# Engineering a nanobody against a PEP-CTERM protein

A glutamate stands out on the strands that form this binding site, an acidic side chain among arginines, aromatic rings and small hydrophobic groups. It belongs to the target, a bacterial PEP-CTERM protein-sorting domain-containing protein, and the binder is a nanobody.

Target sequence: MTRFGKAVLAGVAAIGLGMSSAQAALSVSGSVGGAPTGTIRFNFDDLPLGTAGGASTAVNSTDQIIVNITTNGQAVQGSATGVYAAPFLSGGNGTGFGLGGSNQADGVNATTYLTSGSTGSVAAAQVELVLPFSATYFGILWGSVDSYNTLFFYDGATLVGSVTGSDVTASPNGNQGVNGTLYVNIESTLGFNRVVARSSSFAFEFDNVALSAAPIPAPASLALLGLGLLGLGAVRRGRRARA

Starting nanobody: QVQLQESGGGLVQAGGSLRLSCAASERTDSINYMGWFRQGPGKEREFAAAISWNGGIPYYADSVKGRFTISRDNDKNTVYLQMNSLKPDDTAVYYCAADEGFDLSLDDEFDEDFYWGQGTQVTVSS

Here is the predicted structure of the unmutated complex.
Amino acid sequence: MTRFGKAVLAGVAAIGLGMSSAQAALSVSGSVGGAPTGTIRFNFDDLPLGTAGGASTAVNSTDQIIVNITTNGQAVQGSATGVYAAPFLSGGNGTGFGLGGSNQADGVNATTYLTSGSTGSVAAAQVELVLPFSATYFGILWGSVDSYNTLFFYDGATLVGSVTGSDVTASPNGNQGVNGTLYVNIESTLGFNRVVARSSSFAFEFDNVALSAAPIPAPASLALLGLGLLGLGAVRRGRRARA
Amino acid sequence: QVQLQESGGGLVQAGGSLRLSCAASERTDSINYMGWFRQGPGKEREFAAAISWNGGIPYYADSVKGRFTISRDNDKNTVYLQMNSLKPDDTAVYYCAADEGFDLSLDDEFDEDFYWGQGTQVTVSS
Repeated sequence: MTRFGKAVLAGVAAIGLGMSSAQAALSVSGSVGGAPTGTIRFNFDDLPLGTAGGASTAVNSTDQIIVNITTNGQAVQGSATGVYAAPFLSGGNGTGFGLGGSNQADGVNATTYLTSGSTGSVAAAQVELVLPFSATYFGILWGSVDSYNTLFFYDGATLVGSVTGSDVTASPNGNQGVNGTLYVNIESTLGFNRVVARSSSFAFEFDNVALSAAPIPAPASLALLGLGLLGLGAVRRGRRARA
Repeated sequence: QVQLQESGGGLVQAGGSLRLSCAASERTDSINYMGWFRQGPGKEREFAAAISWNGGIPYYADSVKGRFTISRDNDKNTVYLQMNSLKPDDTAVYYCAADEGFDLSLDDEFDEDFYWGQGTQVTVSS
């Protein structure tokens, strides 16, 4: 089904609104073994399947993410050919995300995860994560990394920054196995309290979210020195905003 | 197809108050946010306030925090913007918006999820 009425009604007003000027610097890294220790971790296994969303409680605290889902996003288990694929856990990317803070086994994820798609390519499909506090770290098991998958980070209504699949890896290819699924660490110089997952093409599948409001120990940041250099990380190494 | 109808605009002296209303033509489970954007003379349209449909969580632009209050009536598919302590800089056309997504801003390329009202003029005189 198409969105005829919205496109017609919004056609003139849809253009030209700029962001507020201040935008965070986002550092993006992949890791082996999942999120850093000391993070608050969410596996979404307590959500109902389908579009209802709701409160998801951390496995290692009483904090909750409120999950809101458009009609084309879902909480699901398993895979549906041509629609969504369960994220593939590798290299211990499920560490500390299981029941009671146990480890999830490597392989195809057999538990509940979130997807911003339900059938084919639906650019309007979104999943919103309303965070329990203002965070500066966001970790995520990012399945089938593709260039058309985007995370948007907000402080209330203000866009703080975004991360695409191309920011996560130099050659995003949508592989549903070990070579296309990463545990992604995102650090921000500004706080955020909402995260929106969107795809402009096929589904964006994810699980295993980790949060922190405090600085994270450096091991993950060191793992990304190569990626920063490839992205002309001279800007990040120059540290113009350290004050 | 959702249509939005604003009301409550007008002329008011600085320091005064107005209350805007926006009624959606039909109830739809797909609207996640409703709120207000505004466009002042010679300025670009900017976010003013929005409220989430799930949980009733309000969000405000810094320029209106503490002076404006957004609220909703789910049974009437209506949002209200109570505008207090109005300033000449609040002079603008105020547009109601309904969002089937979660963006709250028009900063990304996926703004086709928005429904827009025709706008209501608010003029704050010195």

All structures and outcomes here are computed rather than measured, and real binding may differ. Numbering runs sequentially along each chain, without an antibody scheme. Every swap is in the binder, and each mutant is built on and compared with the baseline, the best design so far.

1. Glu100 to Asp and Phe110 to Asp both alter CDR3, where Glu100 grazes target Thr70 and Phe110 rests on target Phe152 and Arg198. Following these swaps, the complex shows impaired binding in the prediction. The model finds no reliable pose. Replacing a packed ring with a charge may be costly, but the two effects cannot be separated.

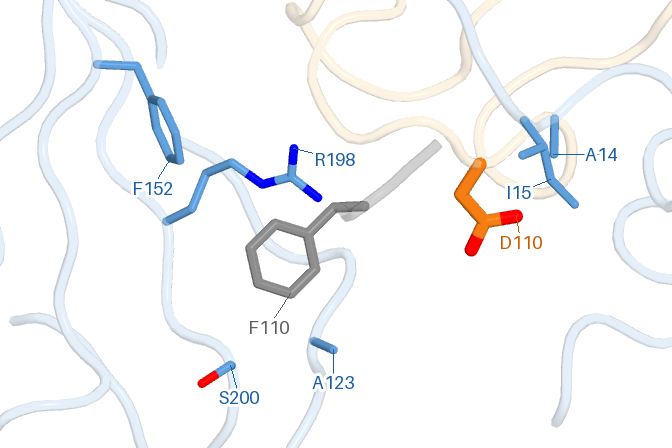
Phe110 to Asp, laid onto the baseline pose near target Phe152 and Arg198, with the old side chain gray, the new one orange and target residues blue. Each close-up shows one of several predicted models, with close polar atoms joined by dashes; the text goes by what most predictions agree on, which may be fewer bonds.

2. Tyr33 to Val in CDR1 accompanies Ser105 to Pro in CDR3. Tyr33 lies against target Glu128 and hydrogen-bonds to it, while Ser105 brushes target Tyr154 and Ala157. For this pair, the model expects binding to fall sharply. No dependable pose emerges. Valine has no hydroxyl to offer the glutamate and proline restricts the backbone, so either could be responsible.

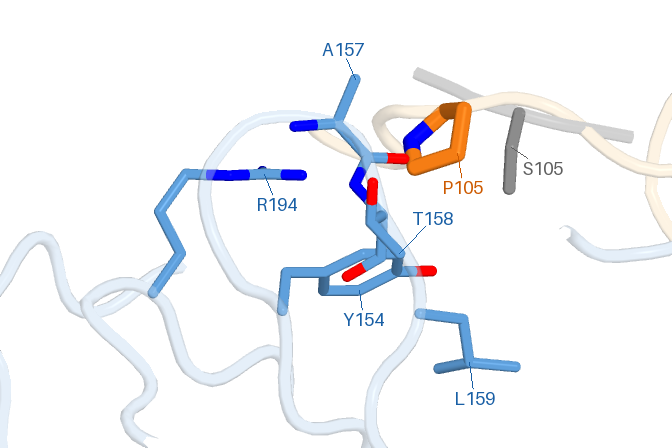
Ser105 to Pro, laid onto the baseline pose near target Tyr154 and Ala157.

3. Glu100 to Asp now comes with Phe110 to Trp, again changing the residues beside target Thr70 and against target Phe152 and Arg198. The predicted result is a large setback, with no trustworthy pose. Tryptophan may be too bulky here, although the swap at position 100 could contribute.

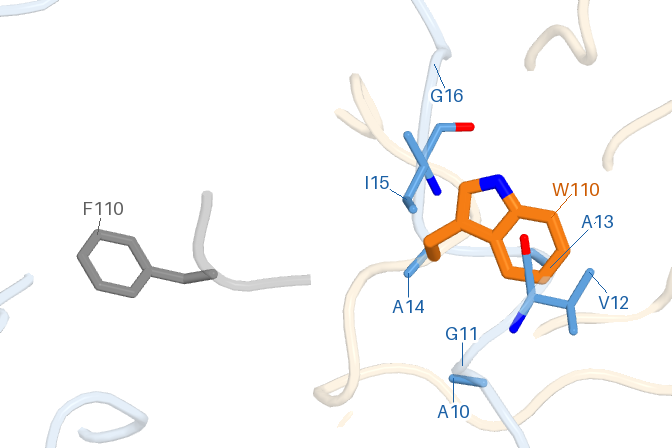
Phe110 to Trp, laid onto the baseline pose beside target Ala10 through Gly16.

4. Gly101 to Asn adds a side chain where CDR3 only skims target Gln126. This mutant is predicted to associate less readily than the baseline. Asn101 packs against Gln126 and hydrogen-bonds to it, but the pose moves and binder Asp113 loses its own bond to that glutamine. The new contact apparently fails to repay the disturbance, and the starting design remains the baseline.

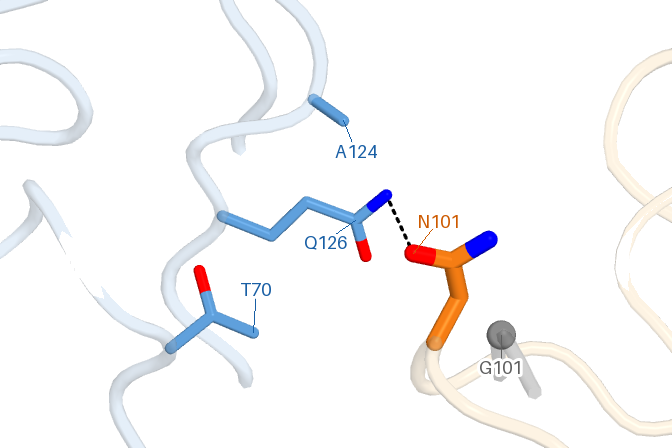
Gly101 to Asn, with target Thr70, Ala124 and Gln126.

5. Asn32 to Gln in CDR1 joins Asp103 to His in CDR3. Asn32 lightly touches target Thr70, and Asp103 grazes target Tyr154, Ala157 and Arg194. Following these swaps, the target is expected to be bound better, and both enter the baseline. His103 hydrogen-bonds to target Gln126, Tyr154 and Arg198 and nestles against Phe152, Tyr154, Val196 and Arg198. As the pose adjusts, binder Leu104 leaves target Arg194, while Gln32 stays peripheral. Histidine's polar ring plausibly suits this mixed aromatic and polar patch, though neither swap is tested alone.

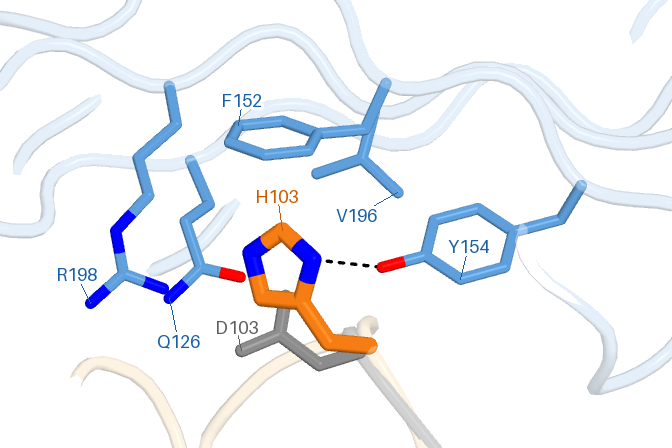
Asp103 to His, with target Gln126, Phe152, Tyr154, Val196 and Arg198.

6. Tyr33 to Arg and Phe102 to Tyr change two partners of target Glu128. Phe102, in CDR3, also lies against target Asn68, Ile69, Thr70, Gln126, Val127 and Val196, with backbone hydrogen bonds to Gln126 and Arg194. Following these swaps, the modelled complex shows greatly impaired binding and has no reliable pose. Arginine's charge may not replace a ring's packing, or the closely surrounded position 102 may lack room for a hydroxyl.

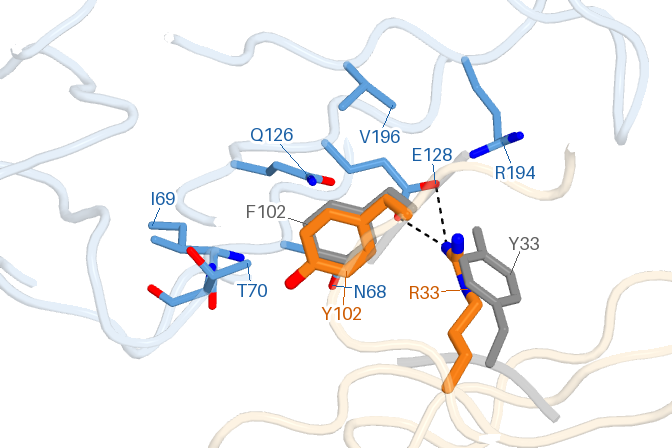
Phe102 to Tyr and Tyr33 to Arg, with target residues including Ile69, Gln126 and Glu128.

7. Phe110 to His puts a smaller, more polar ring against target Phe152 and Arg198. For this swap, the model expects binding to fall. His110 keeps both partners, and in the altered pose binder Gln32 gains packing against target Thr70 and binder His103 a backbone hydrogen bond to target Tyr154. A loss despite these additions suggests that phenylalanine's particular hydrophobic fit matters.

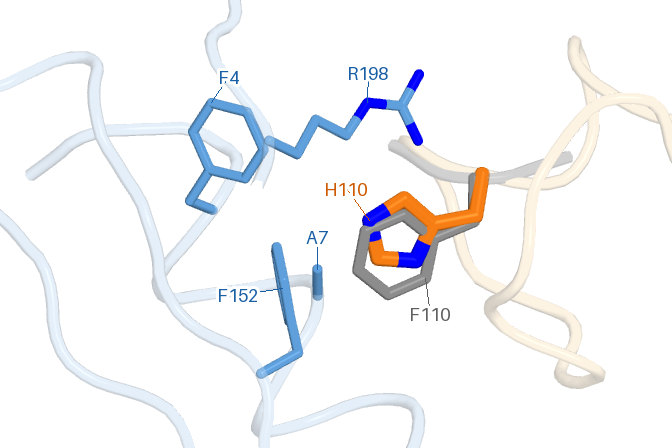
Phe110 to His near target Phe152 and Arg198, with the old binder laid onto the new pose.

8. Leu104 to Arg and Phe110 to Met replace CDR3 side chains resting, respectively, on target Ala157 and on target Phe152 and Arg198. In sum, the prediction is a large setback. The binder cannot be placed with confidence. A charge at a nonpolar contact, the loss of a flat ring, or both may be the cause.

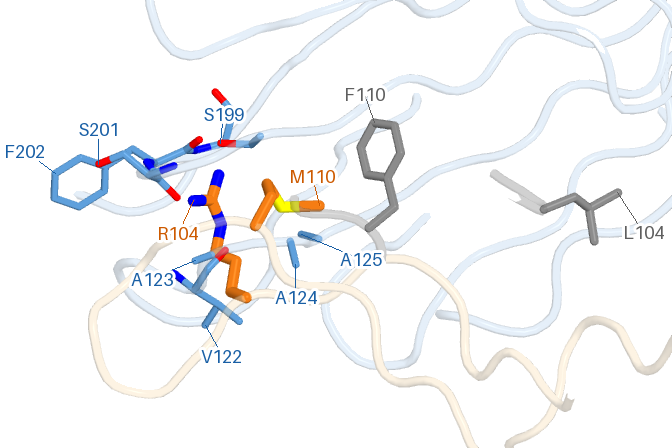
Leu104 to Arg and Phe110 to Met, laid onto the baseline pose, with target residues including Val122 and Phe202.

9. Glu100 to Asn shortens and neutralizes a side chain that only brushes target Thr70. The mutant is predicted to associate far less readily than the baseline, and no dependable pose results. So faint a contact does not explain this. Glutamate may support the loop's shape, which would also fit the losses in both Asp100 mutants.

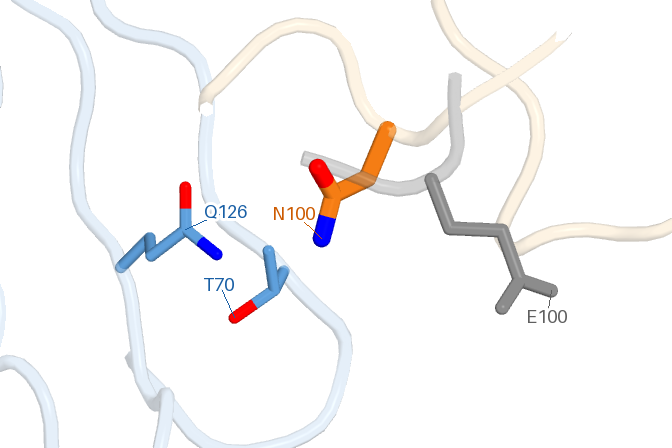
Glu100 to Asn, laid onto the baseline pose near target Thr70 and Gln126.

10. Glu112 to Asp shortens a CDR3 residue that just reaches target Arg198. Following this swap, the target is expected to be bound about as well as before, and the baseline keeps Glu112. Asp112 makes no lasting contact, suggesting that the original touch contributes little.

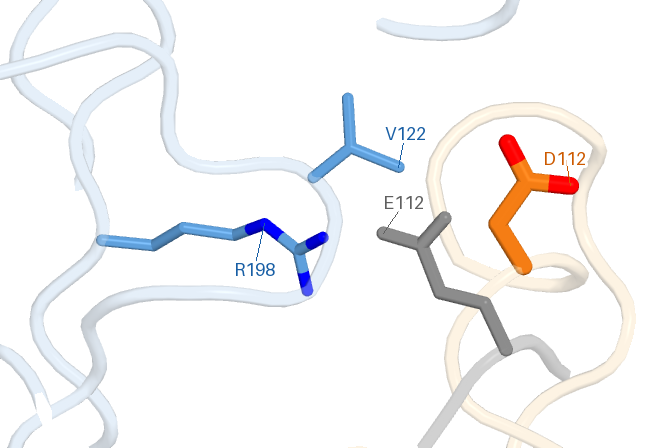
Glu112 to Asp, with target Val122 and Arg198.

11. Tyr33 to Leu and Phe102 to Tyr revisit the hydrogen bond to target Glu128 and the broad packing around target Ile69 and Gln126. Following these swaps, predicted binding is severely impaired, with no reliable pose. Every replacement of Tyr33 so far removes its ring and hydroxyl, but none comes alone, and Tyr102 could equally explain this loss.

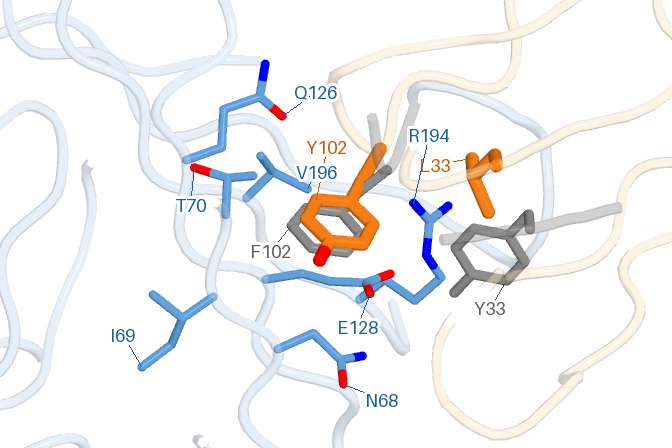
Phe102 to Tyr and Tyr33 to Leu, with target residues including Ile69, Gln126 and Glu128.

12. Leu106 to Ile changes a CDR3 residue that has no persistent contact with the target. For this swap, the model expects binding to rise, and Ile106 joins the baseline. The pose moves, yet isoleucine makes no steady contact either, so contacts do not explain the gain. Branching nearer the backbone may favor a useful loop shape.

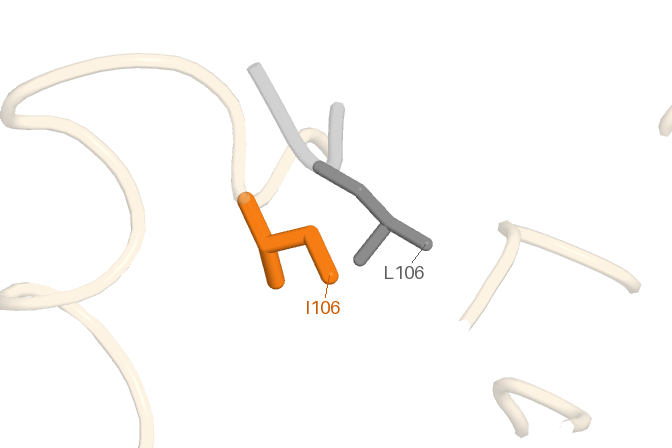
Leu106 to Ile, with no target residue close enough to draw.

13. Asn54 to Arg and Ile57 to Arg alter CDR2, where Asn54 has no stable partner and Ile57 grazes target Val130. The predicted result is an improvement, and both are carried forward. In the adjusted pose, Arg57 packs against Val130 and Arg54 brushes target Ile69. Arginine's long hydrocarbon stem may supply useful reach, though the credit cannot be divided.

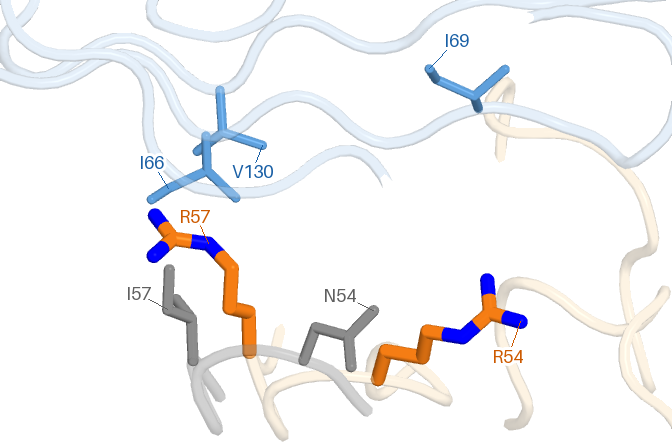
Ile57 to Arg and Asn54 to Arg, with target Ile66, Ile69 and Val130.

14. Arg57 to Trp replaces the side chain now lying against target Val130. This mutant is predicted to associate less readily than the baseline. The pose changes and Trp57 finds no steady partner, suggesting that a flexible chain reaches the valine better than a broad, rigid ring.

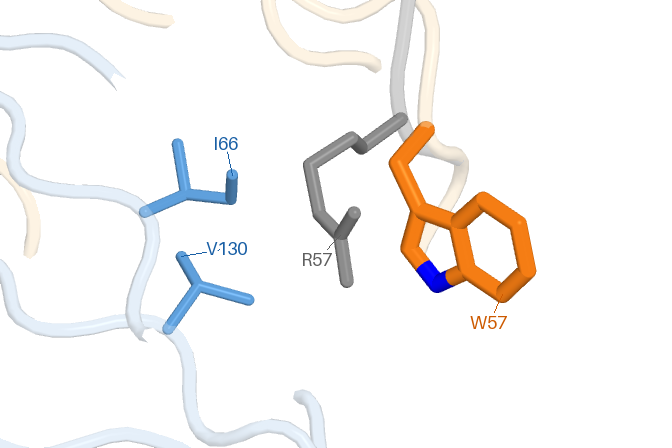
Arg57 to Trp, with target Ile66 and Val130.

15. Asp108 to Gln and Asp111 to Gln neutralize two CDR3 acids. In the baseline, Asp108 forms a salt bridge with target Arg240, while Asp111 has no lasting contact. Following these swaps, the target is expected to be bound less well. Neither glutamine holds a contact, the pose moves, and target Arg198 loses its interactions with binder His103 and Asp113. The loop's negative charge probably helps position it among the target's arginines.

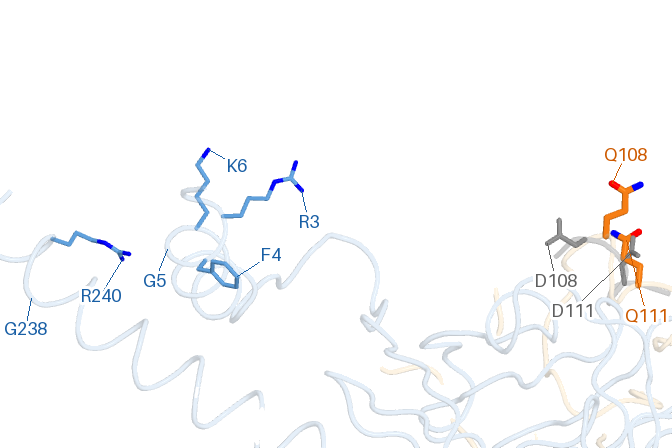
Asp108 to Gln and Asp111 to Gln, with target residues including Lys6, Gly238 and Arg240.

The best design is mutant 13, which carries Asn32 to Gln, Asn54 to Arg, Ile57 to Arg, Asp103 to His and Leu106 to Ile. It is predicted to bind far better than the start, with a confidently modelled interface.

Final nanobody: QVQLQESGGGLVQAGGSLRLSCAASERTDSIQYMGWFRQGPGKEREFAAAISWRGGRPYYADSVKGRFTISRDNDKNTVYLQMNSLKPDDTAVYYCAADEGFHLSIDDEFDEDFYWGQGTQVTVSS

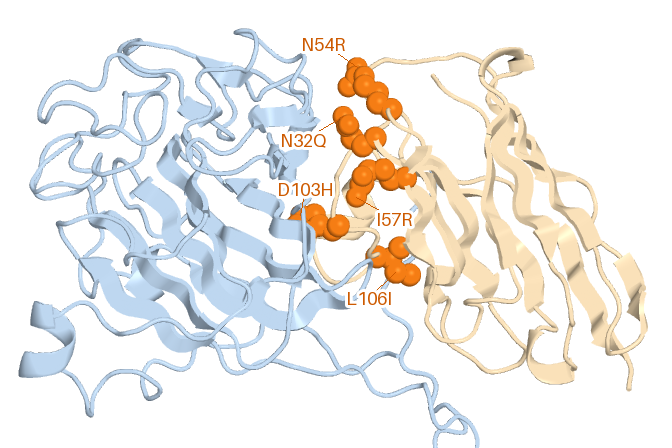
The final complex, with the target pale blue, the binder pale orange and side chains that differ from the start as orange spheres.

For this target, the predictions favor an aromatic core on the binder: Phe102 across the strands, Tyr33 hydrogen-bonded to target Glu128, Phe110 against target Phe152 and Arg198, and the polar ring of His103 among target Gln126, Tyr154 and Arg198. Binder Phe47 and Leu104 cover target Ala157, while binder Tyr59 meets target Gly156 and Arg194. Around this core, they favor a long, flexible Arg57 against target Val130, and acids at binder positions 108 and 113 facing target Arg240 and Arg198. Glu100 and Ile106 are also preferred, despite little or no direct contact.

The predictions disfavor asparagine at binder positions 100 and 101, histidine at 110 and tryptophan at 57. On the weaker evidence of paired swaps, they also discourage replacing Tyr33, adding a hydroxyl to Phe102, putting a charge at position 104 or neutralizing Asp108 and Asp111 together.